# Designing a helical minibinder against a Yqey-like protein

A lone tyrosine, set among leucines and charged side chains, was the only aromatic residue at this largely helical site on the target, a Yqey-like protein from Alphaproteobacteria.

Target sequence: MLREEINVRLKEALKAKESRRVSTLRLVLAAIKDREIKARGDGSQSVVTDDEILHLLETMVRQRDEAIILYEKGNRPELASQEKEEKKIIQEFMPQQLGDEDIESAVIDAISSIGATSLKDMGSVMAKLRENYSGQMDFSKAGQLAKDRLS

Starting binder: SEELRELANNFGELIELIIELIESGSPGNAKLIIAAFKTLPRVFDEMKRVARAEEEEEEEEEEQ

Folding the sequences together gives this model.
Amino acid sequence: MLREEINVRLKEALKAKESRRVSTLRLVLAAIKDREIKARGDGSQSVVTDDEILHLLETMVRQRDEAIILYEKGNRPELASQEKEEKKIIQEFMPQQLGDEDIESAVIDAISSIGATSLKDMGSVMAKLRENYSGQMDFSKAGQLAKDRLS
Amino acid sequence: SEELRELANNFGELIELIIELIESGSPGNAKLIIAAFKTLPRVFDEMKRVARAEEEEEEEEEEQ
Repeated sequence: MLREEINVRLKEALKAKESRRVSTLRLVLAAIKDREIKARGDGSQSVVTDDEILHLLETMVRQRDEAIILYEKGNRPELASQEKEEKKIIQEFMPQQLGDEDIESAVIDAISSIGATSLKDMGSVMAKLRENYSGQMDFSKAGQLAKDRLS
Repeated sequence: SEELRELANNFGELIELIIELIESGSPGNAKLIIAAFKTLPRVFDEMKRVARAEEEEEEEEEEQ
């Protein structure tokens, strides 16, 4: 189970004194616990599934992609570098990501499937990709490829 | 804690960046200001989660 794997990796990072990895994994575990508290309040089972953990991880990666763009354009390269490192650590627990050629193929297929013709269609294209490839794709790369094709 | 301090520093850096973008008055800054306001609540939520986790650890240690 992913929660147990994340806990094992946290213990290893503590022994190795990898401070960025420790802080990142603690954030992940805190997000999982927050989800459990919400589930308990809704009358659901308190146990968070691996699929729910993968959705949390995807959200955390997306947030870091947004922050990287902000910090690079705002001339905060150290903060951008921190976000990039955290993103990499989080992605270690996600399914193998599609390679660049497979991402491009998926983007082309999504554009064709929707009949997208311009940048106003970007939202629909990205929603389709997120629906079909949750946790399997670098959506920052996919977004750039889609933007280039619809320009 | 070290984790809370780092998150608080990041929050402060975001506030400083927002102030810089507003004070410069550049027309291109509006999108960056919006992006910063999207990132600010994420960092704040992470601070709250860490603070709660640390308080729970402290309560458990005191009960022993």

The 64-residue minibinder met the site with two helices. All structures and outcomes here were computed by prediction, and none was measured. Each trial mutated the best binder so far, called the reference, and was compared with it.

## Trial 1

Ala35→Phe + Lys38→His + Arg42→Gly + Glu56→Tyr altered the binder's second helix. Ala35 had rested on target Leu70, and Lys38 had no regular partner. Arg42 had lain against target Gln63, near Arg64, forming a salt bridge with Glu83, while Glu56 paired with target Lys33.

The set was predicted to impair binding severely, and the binder could no longer be placed reliably. Glycine may have cost both a salt bridge and helix stability, though no mutation was isolated.

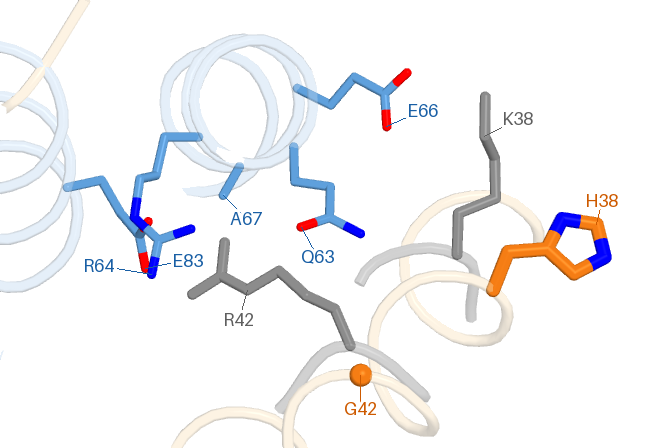
Arg42→Gly + Lys38→His overlaid on the earlier pose, with old side chains gray, new ones orange, and target residues including Gln63, Glu66 and Glu83 blue. These views use one predicted model apiece and draw its polar contacts as dashes; some don't hold up in repeat predictions, and the text doesn't count them.

## Trial 2

On the first helix came Asn10→Tyr + Leu14→Gln + Glu20→Lys. Asn10 had grazed target Leu79 and Gln82, Leu14 had grazed target Leu70 and Tyr71, and Glu20 had paired with target Arg76.

Predicted binding was greatly impaired, with no dependable pose. Among the possible causes, lysine would turn attraction to target Arg76 into repulsion.

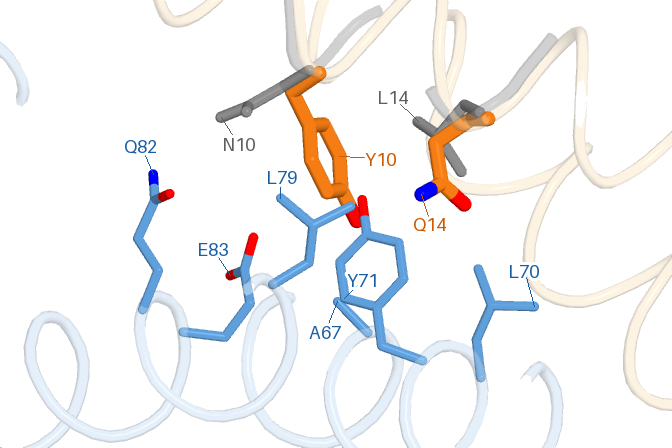
Asn10→Tyr + Leu14→Gln overlaid on the earlier pose near target Leu70, Tyr71, Leu79 and Gln82.

## Trial 3

Asn10→Leu + Leu14→Val + Leu32→Arg + Arg42→Gln replaced the same two lightly engaged residues, along with Leu32, which leaned on target Lys73, and Arg42, the partner of target Glu83.

These mutations were predicted to impair binding sharply, leaving the binder's position uncertain. Arginine beside target Lys73 may have been repelled, and neutral glutamine could not retain a salt bridge.

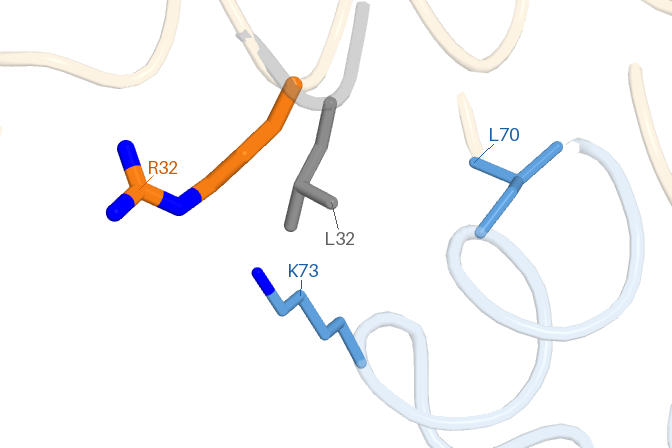
Leu32→Arg overlaid on the earlier pose beside target Leu70 and Lys73.

## Trial 4

Glu16→Tyr changed a residue that only brushed target Arg76.

Predicted binding was essentially unchanged, and the mutation was not kept. Tyrosine made the same faint contact, suggesting a peripheral position. Elsewhere, binder Glu57 gained a salt bridge to target Arg26.

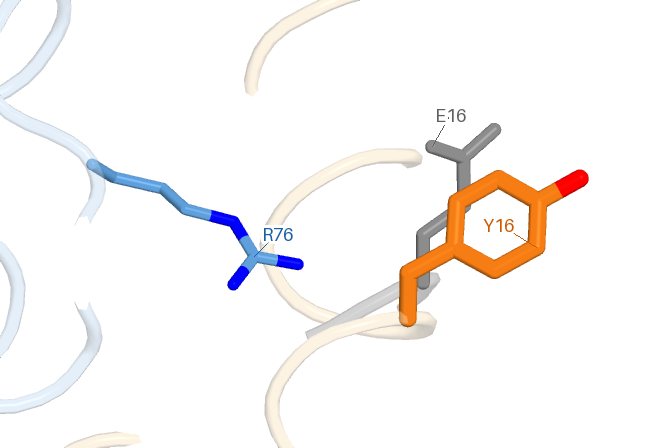
Glu16→Tyr beside target Arg76.

## Trial 5

Ala36→Phe enlarged a side chain lying against target Leu70.

This was predicted to impair binding. Phenylalanine still met that leucine, and binder Lys38 reached target Glu66, but binder Leu17 lost contact with target Arg76. The ring may have been too bulky for so close an approach.

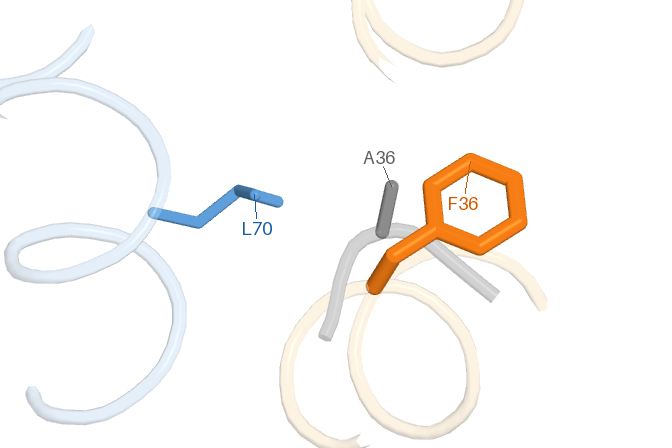
Ala36→Phe next to target Leu70.

## Trial 6

Glu13→Tyr replaced a first-helix acid that paired with target Arg76 and touched Leu79.

The substitution impaired predicted binding. The ring lay against target Tyr71, Arg76 and Leu79, but the salt bridge disappeared, as did binder Leu17's contact with target Arg76 and binder Ala35's with target Leu70. The new packing apparently did not repay those losses.

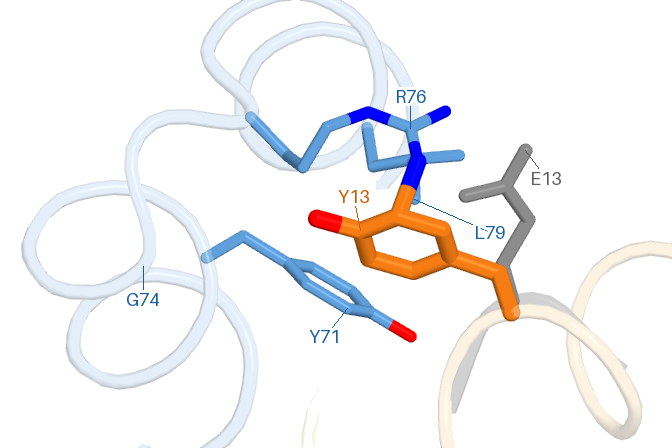
Glu13→Tyr among target Tyr71, Arg76 and Leu79.

## Trial 7

In Ser24→Ala + Ala36→Gly + Thr39→Val, the serine had lacked a consistent partner, the alanine had met target Leu70, and the threonine had skimmed target Ala67, Leu70 and Tyr71.

Binding was predicted to stay about level, so the reference stood. Valine settled against target Ala67 and Leu70, while glycine scarcely reached the latter. A small gain and loss may have cancelled.

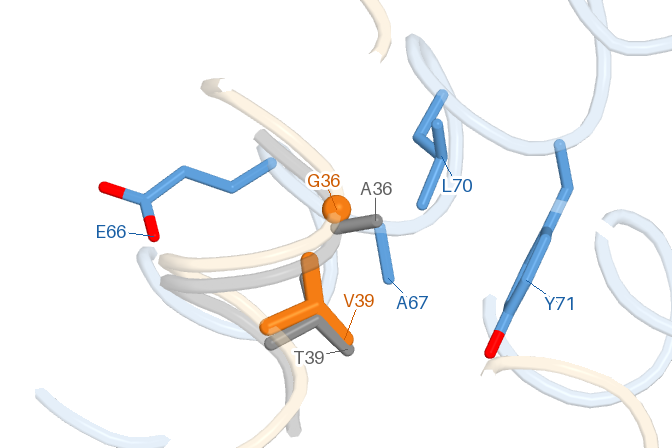
Thr39→Val + Ala36→Gly facing target Ala67, Leu70 and Tyr71.

## Trial 8

Leu32→Tyr + Ala36→Val + Arg42→Tyr + Arg49→Leu ran along the second helix. The first three positions had contacted target Lys73, Leu70 and Glu83, respectively. Arg49 had stretched over target Ala30 and Ala31 to pair with Asp34.

A large impairment of binding was predicted, and no trustworthy pose emerged. Removing both arginines' salt bridges was one plausible cause, and crowding near target Leu70 another.

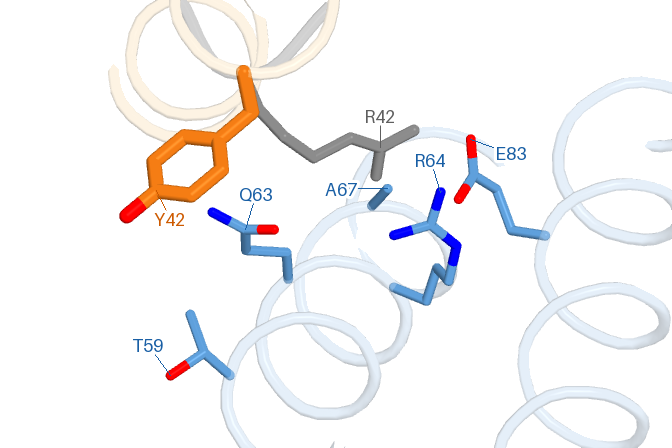
Arg42→Tyr overlaid on the earlier pose near target Gln63, Arg64 and Glu83.

## Trial 9

Glu56→Trp exchanged the salt-bridge partner of target Lys33 for a large aromatic residue.

It made little difference to predicted binding and was set aside. Tryptophan lay on target Lys33 and Ile37, while binder Arg49 lost touch with target Ala30. Nonpolar contact perhaps substituted for the charge pair.

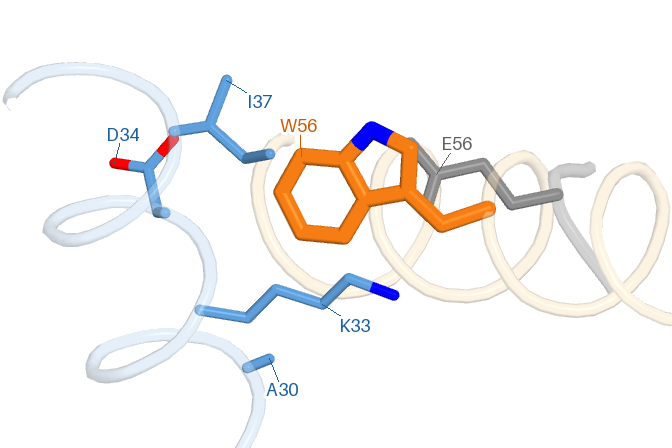
Glu56→Trp beside target Lys33 and Ile37.

## Trial 10

Glu13→Tyr + Ala36→Tyr + Glu46→Trp + Arg52→Met spanned both helices. Glu13, Glu46 and Arg52 had formed salt bridges with target Arg76, Arg64 and Asp34, respectively, and Ala36 had touched target Leu70.

The combination was predicted to impair binding heavily, and its placement was unresolved. Aromatics at binder positions 13 and 36 had each been unfavorable alone, and further lost charge pairs probably added to the cost.

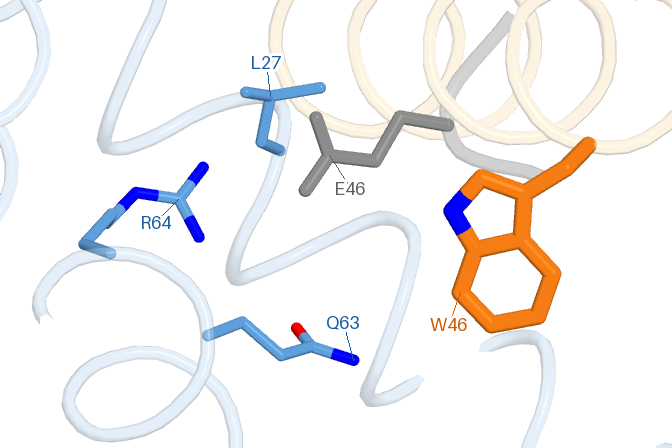
Glu46→Trp overlaid on the earlier pose near target Leu27, Gln63 and Arg64.

## Trial 11

Thr39→Ile acted alone on the residue that skimmed target Ala67, Leu70 and Tyr71.

This small mutation was predicted to impair binding drastically. The binder took a different pose, with isoleucine against target Ala30 and Asp34. Valine had been tolerated alongside other mutations in trial 7, so isoleucine's extra carbon may have exceeded the available room.

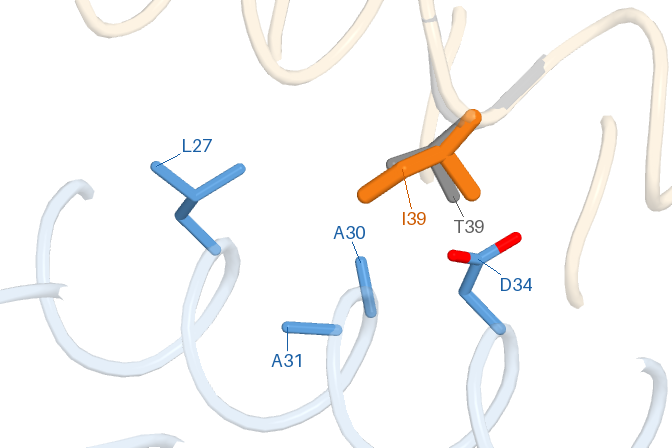
Thr39→Ile near target Ala30 and Asp34, with the old binder overlaid on the new pose.

## Trial 12

Glu3→Lys reversed the charge of a residue that touched target Ser23 and paired with Arg26.

No appreciable change in binding was predicted, and the reference was retained. Lysine contacted target Ser23 and Leu27 and paired with Glu86, though near positive Arg20. Binder Asn10 gained a hydrogen bond to target Gln82, while binder Glu6 approached the like charge of target Glu86. Gains and penalties seemingly balanced.

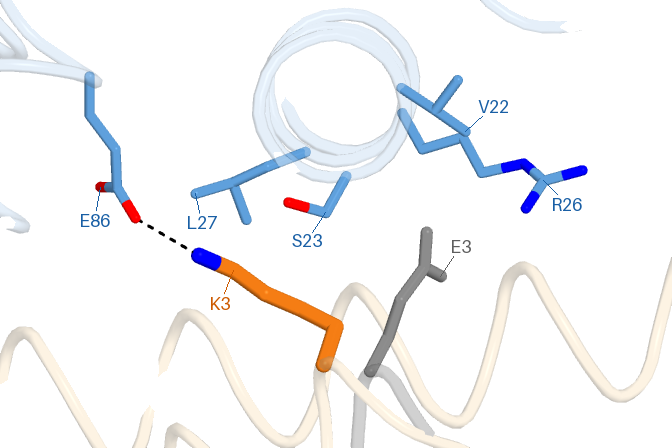
Glu3→Lys among target Ser23, Arg26, Leu27 and Glu86.

## Trial 13

Leu17→Trp + Leu32→Trp + Glu46→Tyr introduced three aromatics. Leu17 had nestled against target Leu70, Gly74 and Arg76, and Leu32 against target Lys73. Glu46 had touched target Leu27 and paired with Arg64.

Predicted binding was badly impaired. The tryptophans kept those neighbors and reached others, and tyrosine hydrogen-bonded to target Ser23 and Thr24. However, the pose shifted, and both the Glu46 salt bridge and binder Arg52's bridge to target Asp34 were lost. The added bulk likely displaced the helices.

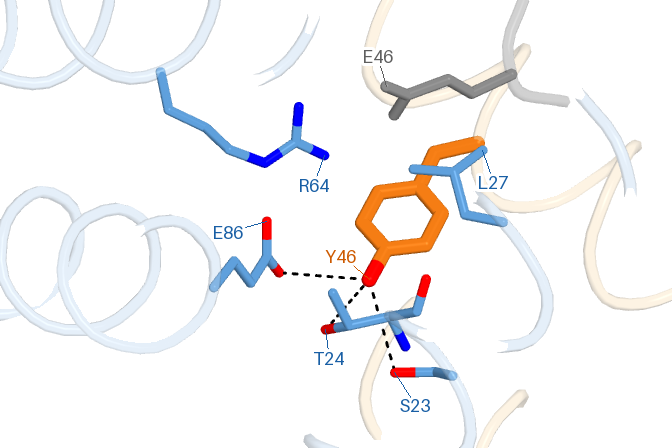
Glu46→Tyr with target Ser23, Thr24, Leu27 and Arg64.

## Trial 14

Ala53→Met lengthened a second-helix residue that had made no lasting contact with the target.

The mutation was predicted to improve binding, and this variant became the reference. Methionine reached target Arg26 and Ala30, probably covering unused nonpolar surface. Binder Glu57 also paired with target Arg26, although that bridge had appeared without benefit in trial 4.

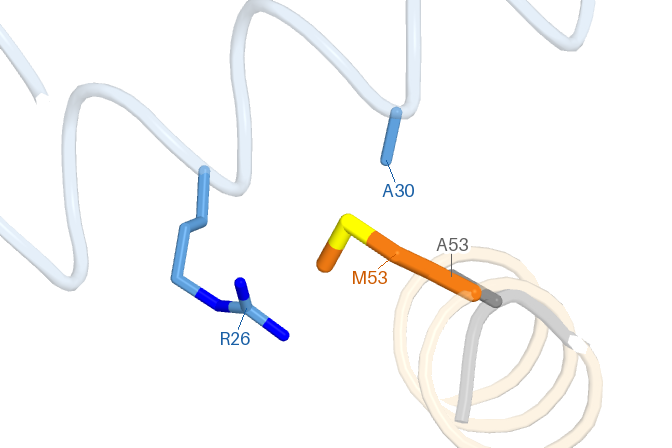
Ala53→Met beside target Arg26 and Ala30.

## Trial 15

Ala35→Leu + Lys48→Arg + Val50→Met enlarged three second-helix residues. Ala35 had sat on target Leu70, Lys48 had no stable partner, and Val50 had just reached target Leu27.

Predicted binding improved, and all three joined the reference. Leucine spread across target Glu66, Ile69 and Leu70, arginine paired with target Asp34, and methionine lay along target Arg26 and Leu27. Any of them could have helped by closing a gap.

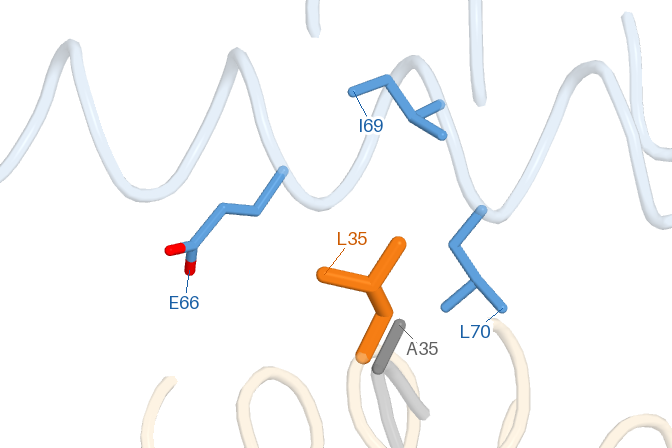
Ala35→Leu facing target Glu66, Ile69 and Leu70.

## Trial 16

Next came Glu3→Gly + Leu17→Ala + Arg42→Met + Glu57→Asp. Both glutamates had paired with target Arg26, and Arg42 with target Glu83. Leu17 had contacted target Leu70, Tyr71, Gly74 and Arg76.

Together they were predicted to impair binding greatly, with no credible placement. Stripping away packing and charge pairs at once may have left too little to orient the binder.

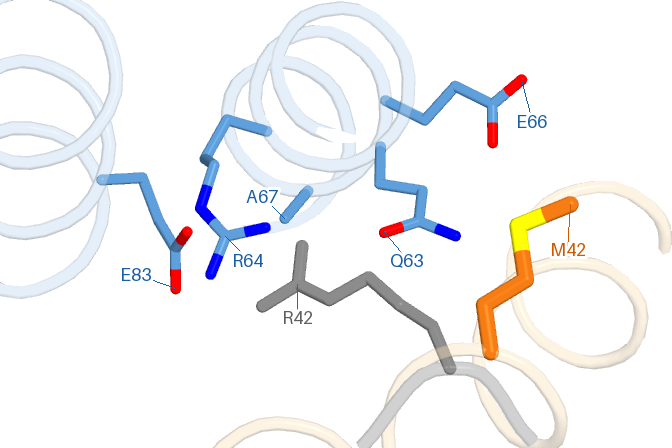
Arg42→Met overlaid on the earlier pose near target Gln63, Arg64 and Glu83.

## Trial 17

Arg49→Met removed the charge from a side chain that crossed target Ala30 and Ala31 and paired with Asp34.

Predicted binding held roughly steady, and arginine stayed. Methionine preserved the packing without the salt bridge, suggesting that this charge was dispensable, perhaps because binder Arg48 and Arg52 also served target Asp34.

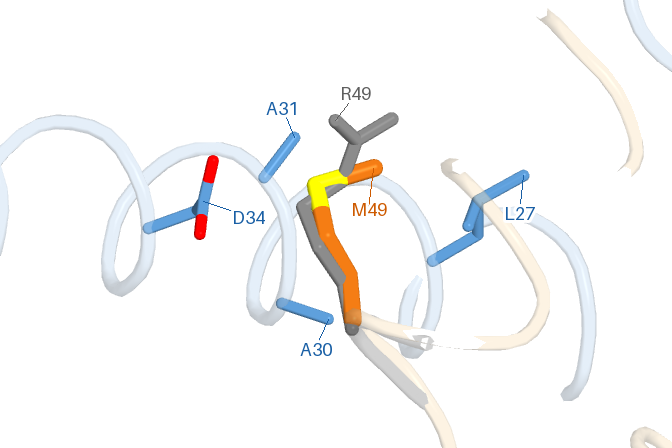
Arg49→Met over target Ala30, Ala31 and Asp34.

## Trial 18

Lys38→His + Arg42→Trp + Glu54→Trp replaced residues that, in the current reference, formed salt bridges with target Glu66, Glu83 and Arg26, respectively.

The prediction was a severe impairment of binding, without a reliable pose. Rings probably suited these charged partners less well than flexible, oppositely charged side chains had.

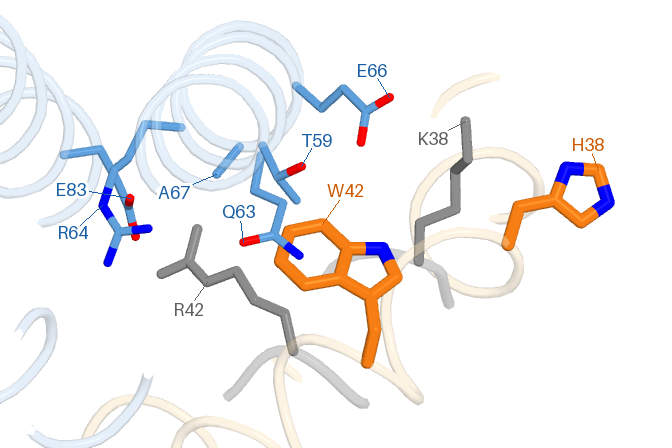
Arg42→Trp + Lys38→His overlaid on the earlier pose near target Gln63, Glu66 and Glu83.

## Trial 19

In Glu3→Asp + Asn10→His + Ala36→Gly + Glu54→Asp, both glutamates had paired with target Arg26. Asn10 had brushed target Leu79 and Gln82, and Ala36 had rested on target Leu70.

The set was predicted to improve binding and became the reference. Both aspartates kept their salt bridges, and Asp3 added a hydrogen bond to target Ser23. Histidine lay against target Tyr71 and hydrogen-bonded to it, while glycine hardly touched target Leu70. Binder Leu7 and Met53 newly reached target Leu27 and Leu29, respectively. The new hydrogen bonds or a closer fit may have been responsible, but the contributions could not be separated.

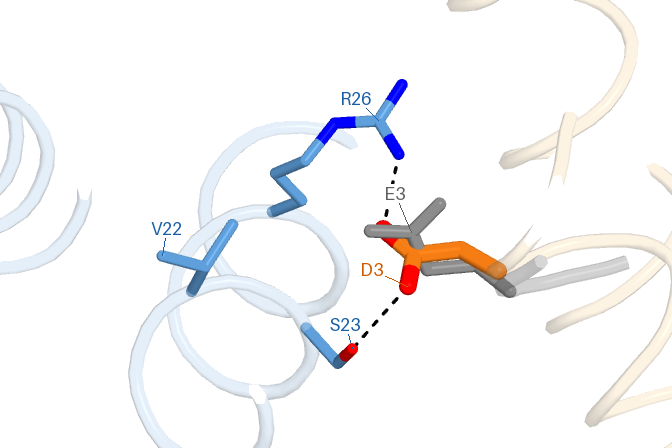
Glu3→Asp beside target Val22, Ser23 and Arg26.

## The resulting design

The best design came from trial 19 and carried Glu3→Asp + Asn10→His + Ala35→Leu + Ala36→Gly + Lys48→Arg + Val50→Met + Ala53→Met + Glu54→Asp. Its interface was modelled with confidence, and its predicted binding was greatly improved over the start.

Final binder: SEDLRELANHFGELIELIIELIESGSPGNAKLIILGFKTLPRVFDEMRRMARMDEEEEEEEEEQ

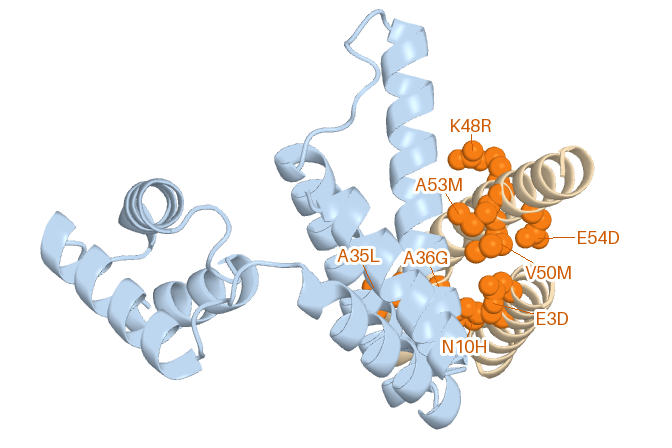
The final complex, with the target pale blue, the binder pale orange, and side chains that differ from the start as orange spheres.

## What the target wanted from a binder

The predictions favored aliphatic side chains over two patches. Binder leucines 14, 17, 32 and 35 covered the surface around target Leu70 and Tyr71, joined by hydrogen-bonding His10. Binder Leu7, Met50 and Met53 covered the stretch from target Arg26 to Ala30. Only Met53 showed a benefit in isolation.

They also favored complementary charges around those patches: acids at binder positions 3, 54 and 57 for target Arg26, at 6 for Arg20, at 20 for Arg76 and at 46 for Arg64. The target's acids Glu66, Glu83 and Asp34 were matched by binder Lys38, Arg42 and the arginines at 48, 49 and 52, respectively. Individual salt bridges at binder positions 3, 49 and 56 could be traded for other contacts or dropped where packing remained.

The predictions disfavored phenylalanine at binder position 36, tyrosine in place of Glu13, and especially isoleucine at 39, pointing to small residues at 36 and 39. Every variant lacking binder Arg42 or Glu46 fared far worse, although each carried other mutations too. Overall, the predictions favored keeping those charges and extending flexible side chains into gaps over loading the interface with large aromatic rings.